Scientist: The target is a transcriptional repressor from a Deltaproteobacteria bacterium, possibly just one domain: MKMKNVIKKKWTLQREVLFRLIKEEGHIDADELYRKAKLICPNIGLATVYRNLKLFKDLGLIKEVRFDEPHSHYEFLRGSEHHHFVCSKCGALIEFDASLLKSFKEKLEKKHGLKVEEMEVQVKGLCNSCREEKK

The starting minibinder is: MEEVRRNFPGYTEEELEFLEWLRQNALQVYRDLASPDMTEEERRWVVAEMARGADPWKRRLLQ

The two are predicted to dock like this:
Amino acid sequence: MKMKNVIKKKWTLQREVLFRLIKEEGHIDADELYRKAKLICPNIGLATVYRNLKLFKDLGLIKEVRFDEPHSHYEFLRGSEHHHFVCSKCGALIEFDASLLKSFKEKLEKKHGLKVEEMEVQVKGLCNSCREEKK
Amino acid sequence: MEEVRRNFPGYTEEELEFLEWLRQNALQVYRDLASPDMTEEERRWVVAEMARGADPWKRRLLQ
């Protein structure tokens, strides 16, 4: 029996902007990320930037890298499997077991002679709470 | 500094000094960090990360 990893966070426009900036840069610190994000979302706060860095790190989408400096850099995890479930009712983000996607990737590569370099899987539906809600 | 110590119990002196700097120089950022909408796990990580990334006196003097 596989345990579900559950992180219930909404995917906002500001969060999308931050994620795309990190992906495009590949490697960025929080100060530069904030400056770039303000050009697109002028009302974005610095605390919001850091909250999203924590979220992306917890979801395995980025990693924190610390060189000889006191502040951190954040690196986009290329080639990592980016997968999550989004509840269509409450917007909850739920991370699911990566082993299921590993099998799917292997089947694609074998059946079609492909090399998969990146896979992003977004699943939409009802989370357990919303599915069990009675009306 | 008394307000900061009251609102952020158990934080390091470096973090408290950084938070006081925010209260005086970037009030909205301070308020966002003190917000009840942020979980304590998030707050501790965010405050630690922000404080580590900003030398409280050296970076303030250079900015």
């Amino acid at each position: 029996m596989k345990m579900k990893n559950v992180i219930k966070k909404k995917w906002t426009l500001q969060r999308e902007v931050l994620f795309r900036l990190i992906k495009e840069e590949g490697h960025i610190d929080a100060d530069e990320l904030y400056r770039k994000a303000k050009l697109i979302c002028p009302n974005i706060g610095l605390a919001t930037v850091y909250r999203n860095l924590k979220l992306f790190k917890d979801l395995g989408l980025i990693k924190e890298v610390r060189f000889d400096e006191p502040h951190s850099h954040y690196e986009f995890l290329r080639g990592s499997e980016h997968h999550h479930f989004v509840c269509s009712k409450c917007g909850a983000l739920i991370e699911f077991d990566a082993s299921l996607l590993k099998s799917f990737k292997e089947k694609l590569e074998k059946k079609h002679g492909l090399k998969v370099e990146e896979m992003e899987v977004q699943v939409k539906g009802l989370c357990n709470s919303c599915r069990e809600e009675k009306k | 500094m008394e307000e900061v110590r009251r609102n952020f119990p158990g934080y390091t002196e470096e973090e408290l000094e950084f938070l006081e700097w925010l209260r005086q120089n970037a009030l909205q950022v301070y308020r966002d960090l003190a917000s009840p909408d942020m979980t304590e796990e998030e707050r501790r990580w965010v405050v630690a990360e922000m404080a580590r990334g900003a030398d409280p006196w050296k970076r303030r003097l250079l900015q």

Where does it sit?

Colleague: All structures and outcomes here are computed, not measured. The binder's fourth helix lies against a target helix bearing L46, A47, Y50, R51 and K54. Binder W45, V46 and M50 surround target Y50, while binder E41 and E42 pair with target K54 and R51.

Scientist: Do M38->Y, E41->D and R52->K together weaken or strengthen its grip?

Colleague: They weaken the predicted grip. Binder Y38 still rests against target R51, but the shorter D41 loses the salt bridge to target K54, and K52 no longer nestles against target R66 and P70.

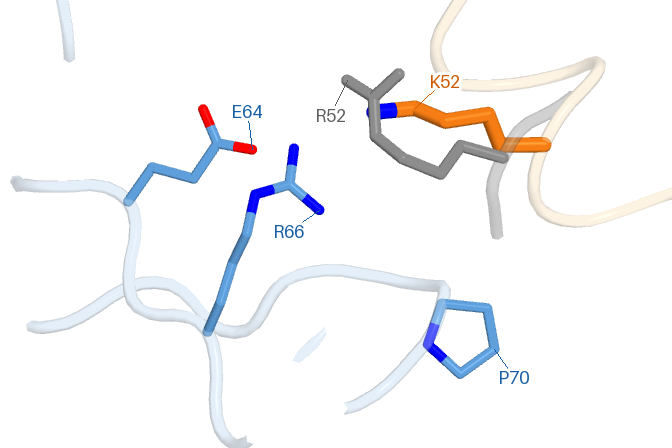
R52->K near target E64, R66 and P70, with the old side chain gray, the new one orange and target residues blue. Each close-up shows one of several predicted models, with close polar atoms joined by dashes; the discussion ignores those that don't recur across predictions.

Scientist: After E14->A, does it bind more or less avidly?

Colleague: Apparently neither; predicted binding is about unchanged. Neither side chain makes lasting contact with the target from the binder's second helix. The starting design remains the running best.

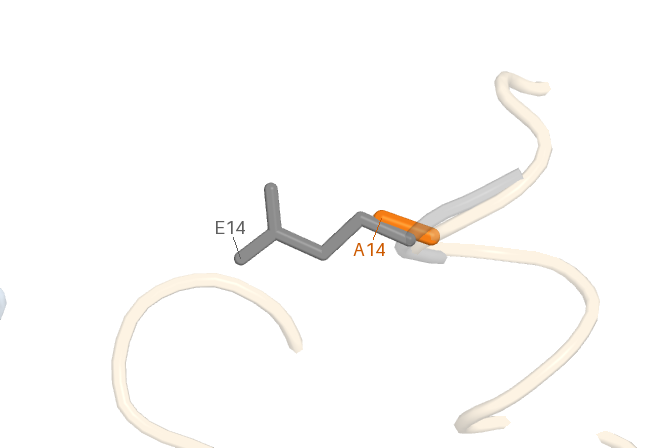
E14->A, with no target residue close enough to draw.

Scientist: Would D32->V, E41->D and R59->I make it worse or better?

Colleague: Far worse in the prediction, with no reliable placement on the target. Binder D32 only grazed target A47, and R59 had no steady partner. Shortening E41 may cost its salt bridge, but the mutations cannot be separated.

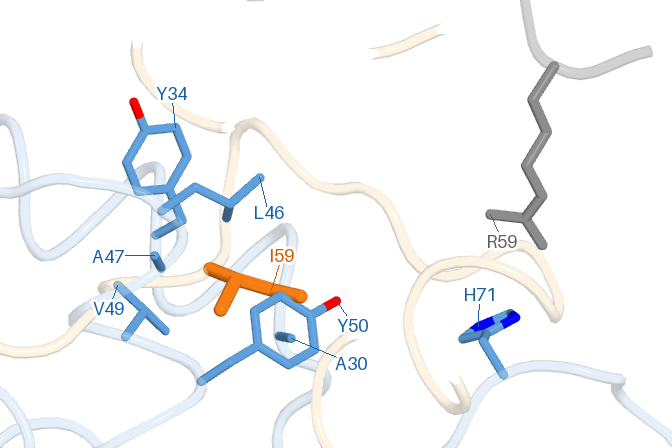
R59->I, laid onto the earlier pose, with target residues including Y34, L46 and Y50.

Scientist: Is it true that D32->Y, E42->D and E49->F bind more poorly than the running best?

Colleague: Yes, far more poorly as modelled, and the binding position becomes uncertain. Binder E42 paired with target K9 and R51, which aspartate may not reach. Phenylalanine cannot reproduce binder E49's hydrogen bonds to target S72 and Y74.

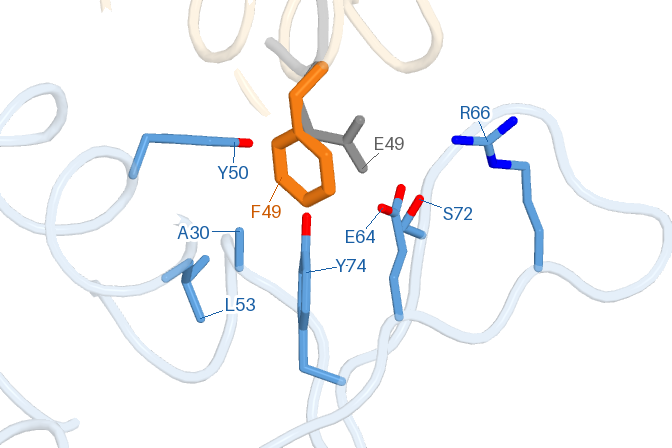
E49->F, laid onto the earlier pose, with target residues including Y50, S72 and Y74.

Scientist: What is the net effect of L33->A, E42->Q and R59->H?

Colleague: A large predicted loss, without a dependable docking. Glutamine removes the charge behind binder E42's salt bridges, a plausible cause. However, alanine also strips bulk from binder L33, which brushed target A47.

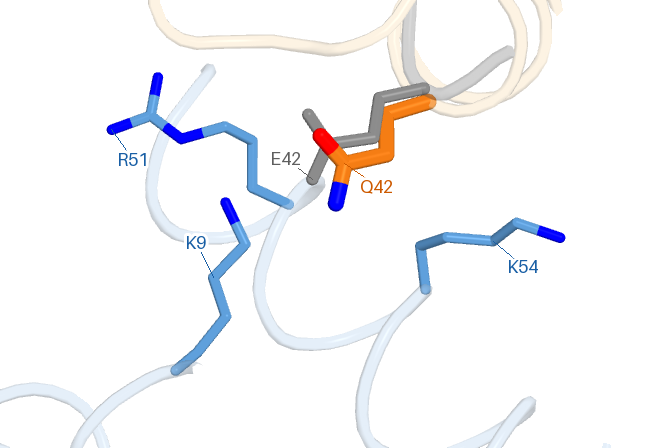
E42->Q near target K9, R51 and K54.

Scientist: Is the design with Y11->F, E15->Q and G53->E going to bind worse?

Colleague: No, it is predicted to bind better and becomes the running best. Binder G53 hardly reached target P70 and H71. Glutamate lies against target H71 and hydrogen-bonds to Y50 and the S72 backbone. Binder positions 11 and 15 stay out of contact, so E53 is the likeliest contributor, though it is not tested alone.

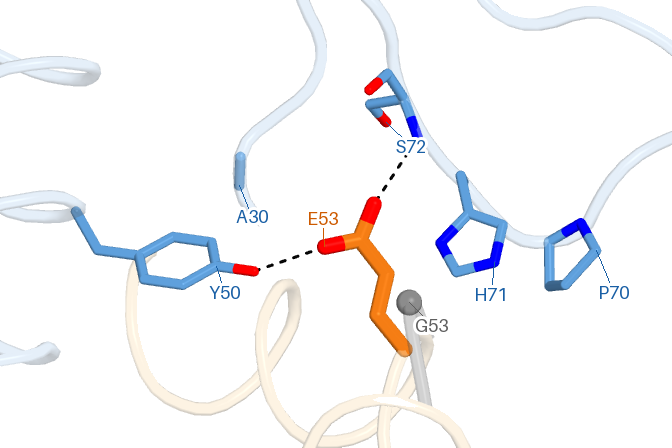
G53->E with target residues including Y50, H71 and S72.

Scientist: Do M38->L, E42->D and L61->D loosen or tighten that design's grip?

Colleague: They greatly loosen the computed grip. Binder L38 keeps its contact with target R51, but D42 trades salt bridges with target K9 and R51 for one with K54, near the like-charged target D58. Binder position 61 also loses its faint contact with target L46.

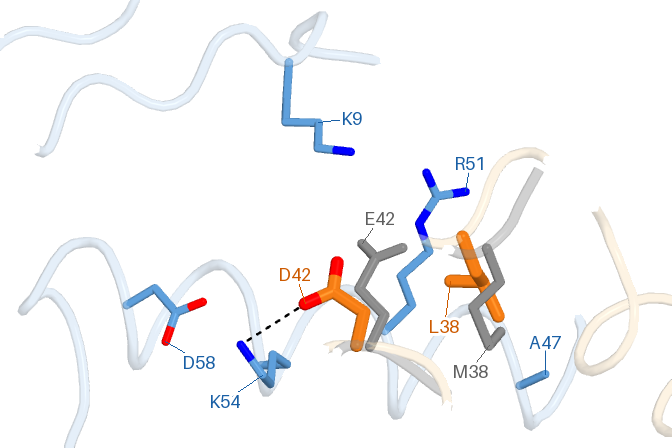
E42->D and M38->L with target residues including K9, R51, K54 and D58.

Scientist: After F11->Y, E41->D and E53->R, is binding more or less avid?

Colleague: Much less avid, the prediction suggests. Binder R53 keeps the hydrogen bond to target Y50 but loses H71 and the S72 backbone. Binder D41 retains its salt bridge to target K54 but fits less snugly. Either change could matter.

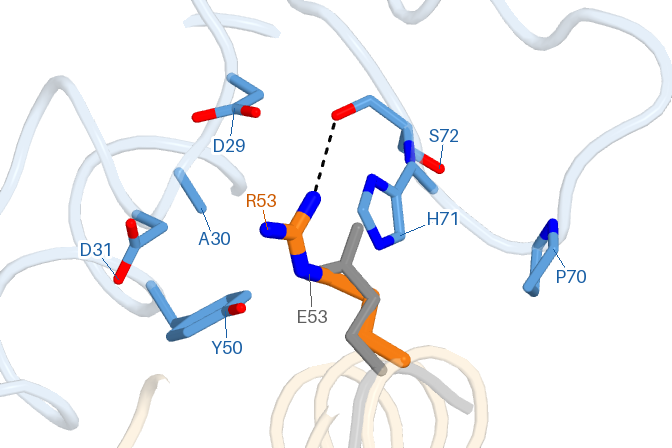
E53->R with target residues including Y50, H71 and S72.

Scientist: Would D32->E, E49->Y and M50->F make it worse or better?

Colleague: Far worse as computed, with no trustworthy arrangement of the pair. Binder E49 and M50 both lay against target Y50, and rigid aromatic rings may crowd that spot. The longer acid at binder position 32 could contribute too.

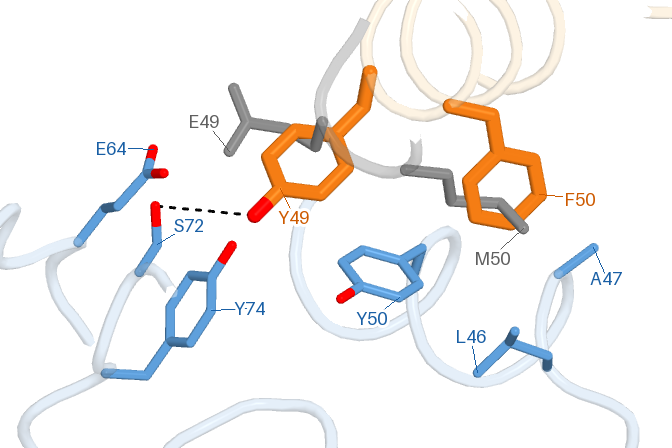
E49->Y and M50->F with target residues including L46, Y50 and S72.

Scientist: Is it true that D32->K alone binds more poorly?

Colleague: Yes, predicted binding falls sharply and the placement is unreliable. Binder D32 only skimmed target A47, so its contacts do not explain this.

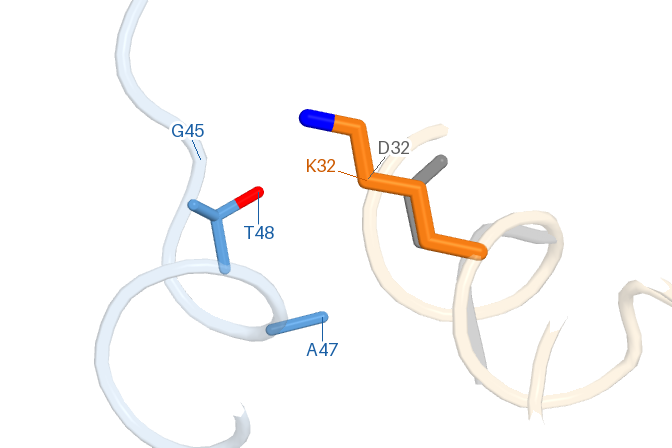
D32->K, laid onto the earlier pose, near target G45, A47 and T48.

Scientist: What is the net effect of M50->V?

Colleague: A large computed loss, leaving no convincing binding position. Binder M50 lay across target L46 and Y50. Valine is also hydrophobic, but short, branched and less suited to a helix, so methionine's reach and flexibility probably matter.

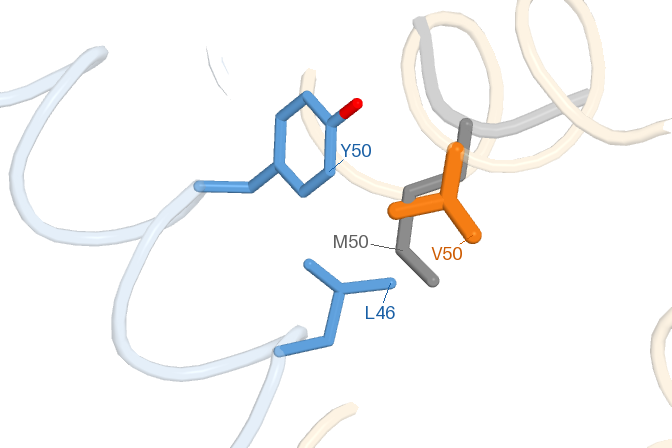
M50->V beside target L46 and Y50.

Scientist: Are L33->I, E41->L and E42->D going to bind worse?

Colleague: Yes, worse in the model. Binder L41 cannot form a salt bridge with target K54, D42 again abandons target K9 and R51 for K54, and I33 draws back from target A47.

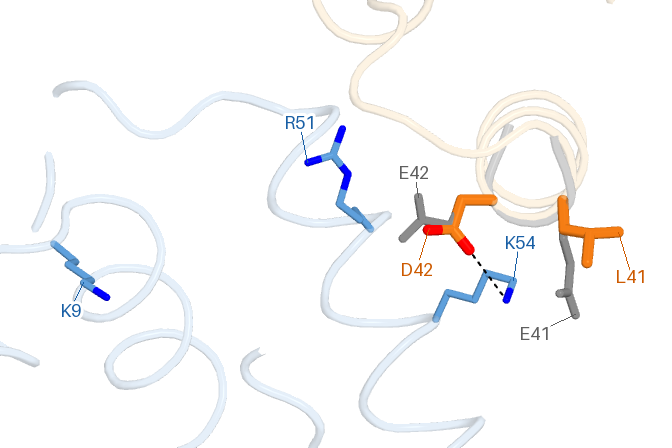
E42->D and E41->L near target K9, R51 and K54.

Scientist: Does R52->Y weaken or strengthen the grip?

Colleague: It weakens the modelled grip. Binder R52 formed a salt bridge with target E64 and hydrogen bonds to S72 and the P70 backbone. Tyrosine leans on target R66, P70 and H71 and bonds to the E69 backbone, which apparently does not compensate.

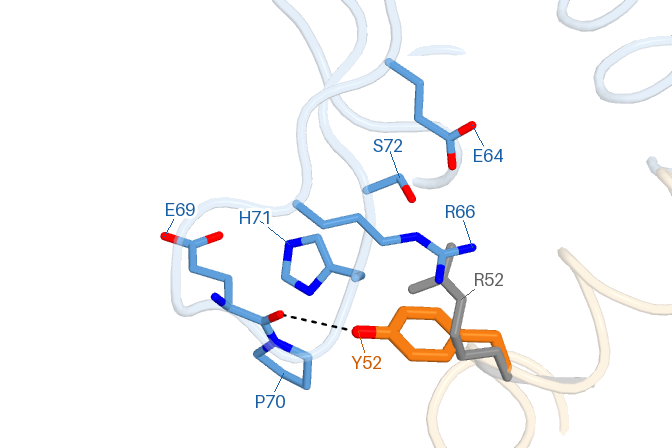
R52->Y with target residues including E64, R66, P70 and S72.

Scientist: After P56->V, does it bind more or less avidly?

Colleague: More avidly, by prediction, making this the running best. Binder P56 scarcely met target H71, whereas valine fits against both H71 and D31. Replacing proline also restores a backbone hydrogen-bond donor, which may steady the fourth helix.

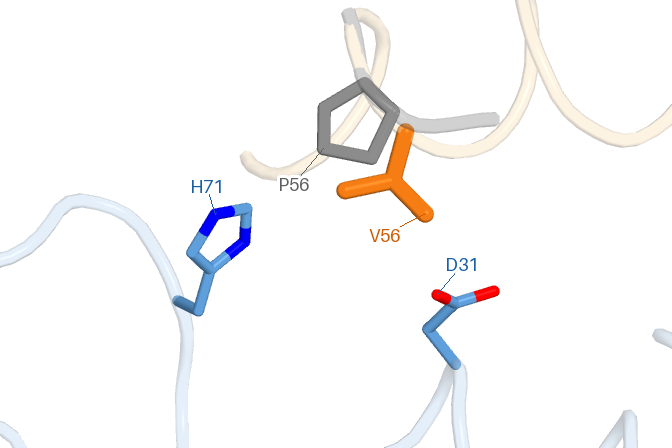
P56->V beside target D31 and H71.

Scientist: Would D37->E make it worse or better?

Colleague: Neither, as predicted, so it is not kept. The backbone hydrogen bond between this binder loop position and target R51 fades, as does binder E53's bond to target Y50. Apparently neither is essential here.

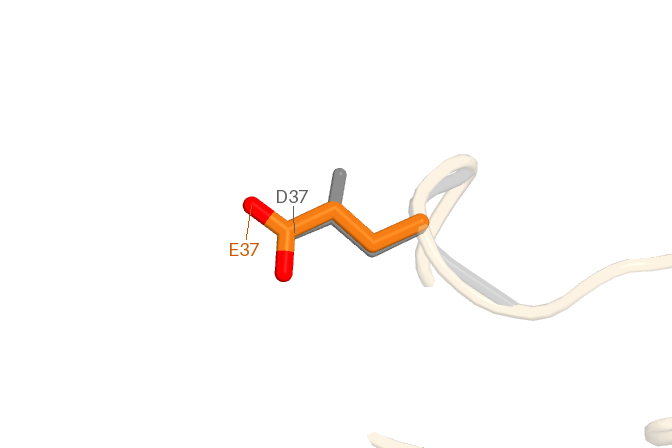
D37->E, with no target residue near enough to draw.

Scientist: Is it true that F11->Y, E49->Q and V56->M bind more poorly?

Colleague: No, predicted binding is comparable, and the running best stays. Binder Q49 gives up a salt bridge to target R66 but replaces repulsion from target E64 with hydrogen bonds to E64 and Y74, perhaps an even trade. Binder M56 preserves valine's contacts.

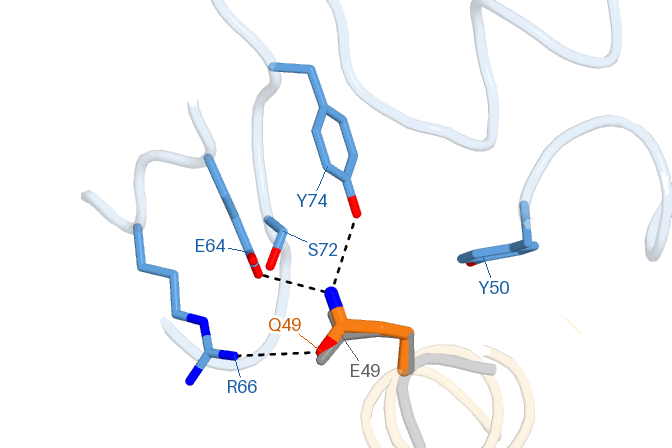
E49->Q near target Y50, E64, R66, S72 and Y74.

Scientist: What is the net effect of V29->T, E41->D and W45->F?

Colleague: A large predicted loss, and the binder shifts. Binder W45 spanned target Y50, L53, K54 and K57; the smaller phenylalanine covers only Y50 and K54. Binder D41 loses its salt bridge and T29 loosens from target L46, so no single mutation can be blamed.

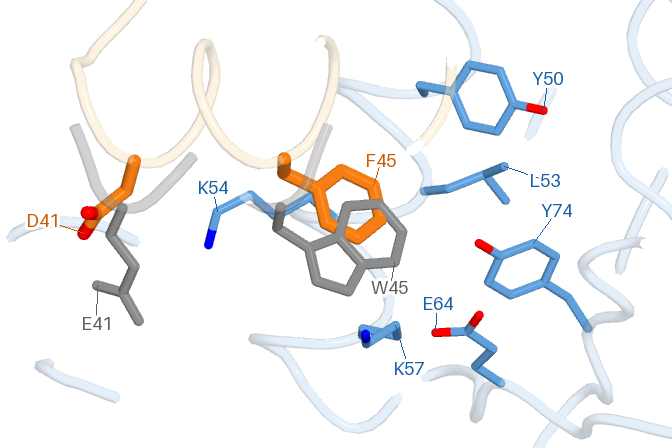
W45->F and E41->D with target residues including Y50, L53, K54 and K57.

Scientist: Is M50->E going to bind worse?

Colleague: Yes, far worse in the prediction, with no credible docking. Binder M50 sat among target L46, A47 and Y50, a largely nonpolar patch where burying a charge is probably costly.

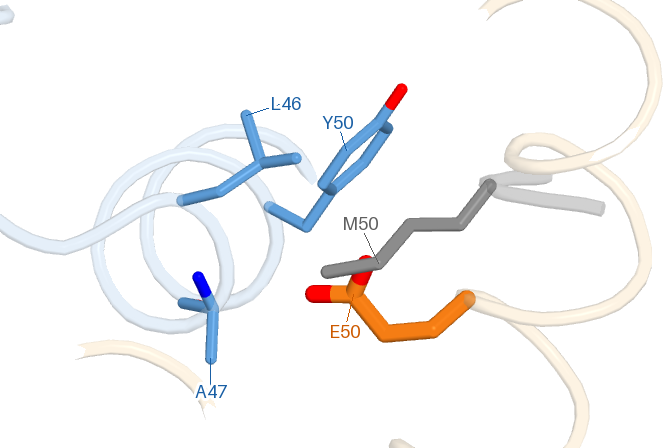
M50->E near target L46, A47 and Y50.

Scientist: Which design is best overall?

Colleague: The one carrying Y11->F, E15->Q, G53->E and P56->V, predicted to bind far better than the start through a confidently modelled interface: MEEVRRNFPGFTEEQLEFLEWLRQNALQVYRDLASPDMTEEERRWVVAEMAREADVWKRRLLQ

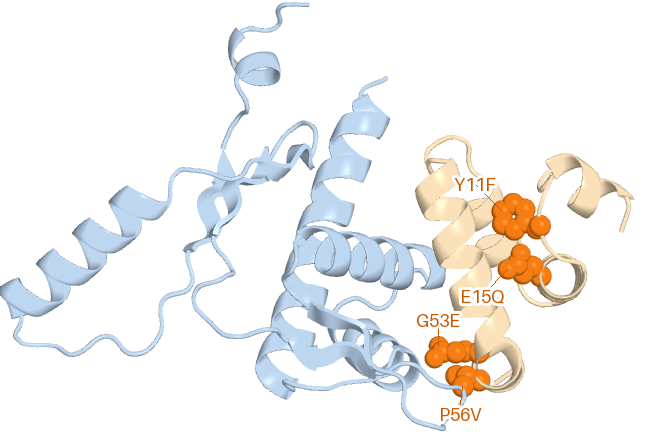
The final complex, with the target pale blue, the binder pale orange and side chains differing from the start as orange spheres.

Scientist: What does this target want from a binder?

Colleague: The predictions favor large hydrophobic side chains around target L46 and Y50. Binder W45, V46 and M50 supply them, joined in the final model by W57. Around that core, they favor glutamates at binder positions 41 and 42 for target K54 and R51, arginine at 52 for target E64 and S72, and glutamate at 53 for target Y50, H71 and S72. Valine or methionine at binder position 56 suits target D31 and H71, and position 49 appears to accept glutamate or glutamine.

They argue against valine or glutamate at binder position 50, tyrosine at 52 and lysine at 32. Shortening or neutralizing the acids at 41 and 42, shrinking W45 and placing aromatics at 49 also look unfavorable, though those mutations only appear alongside others.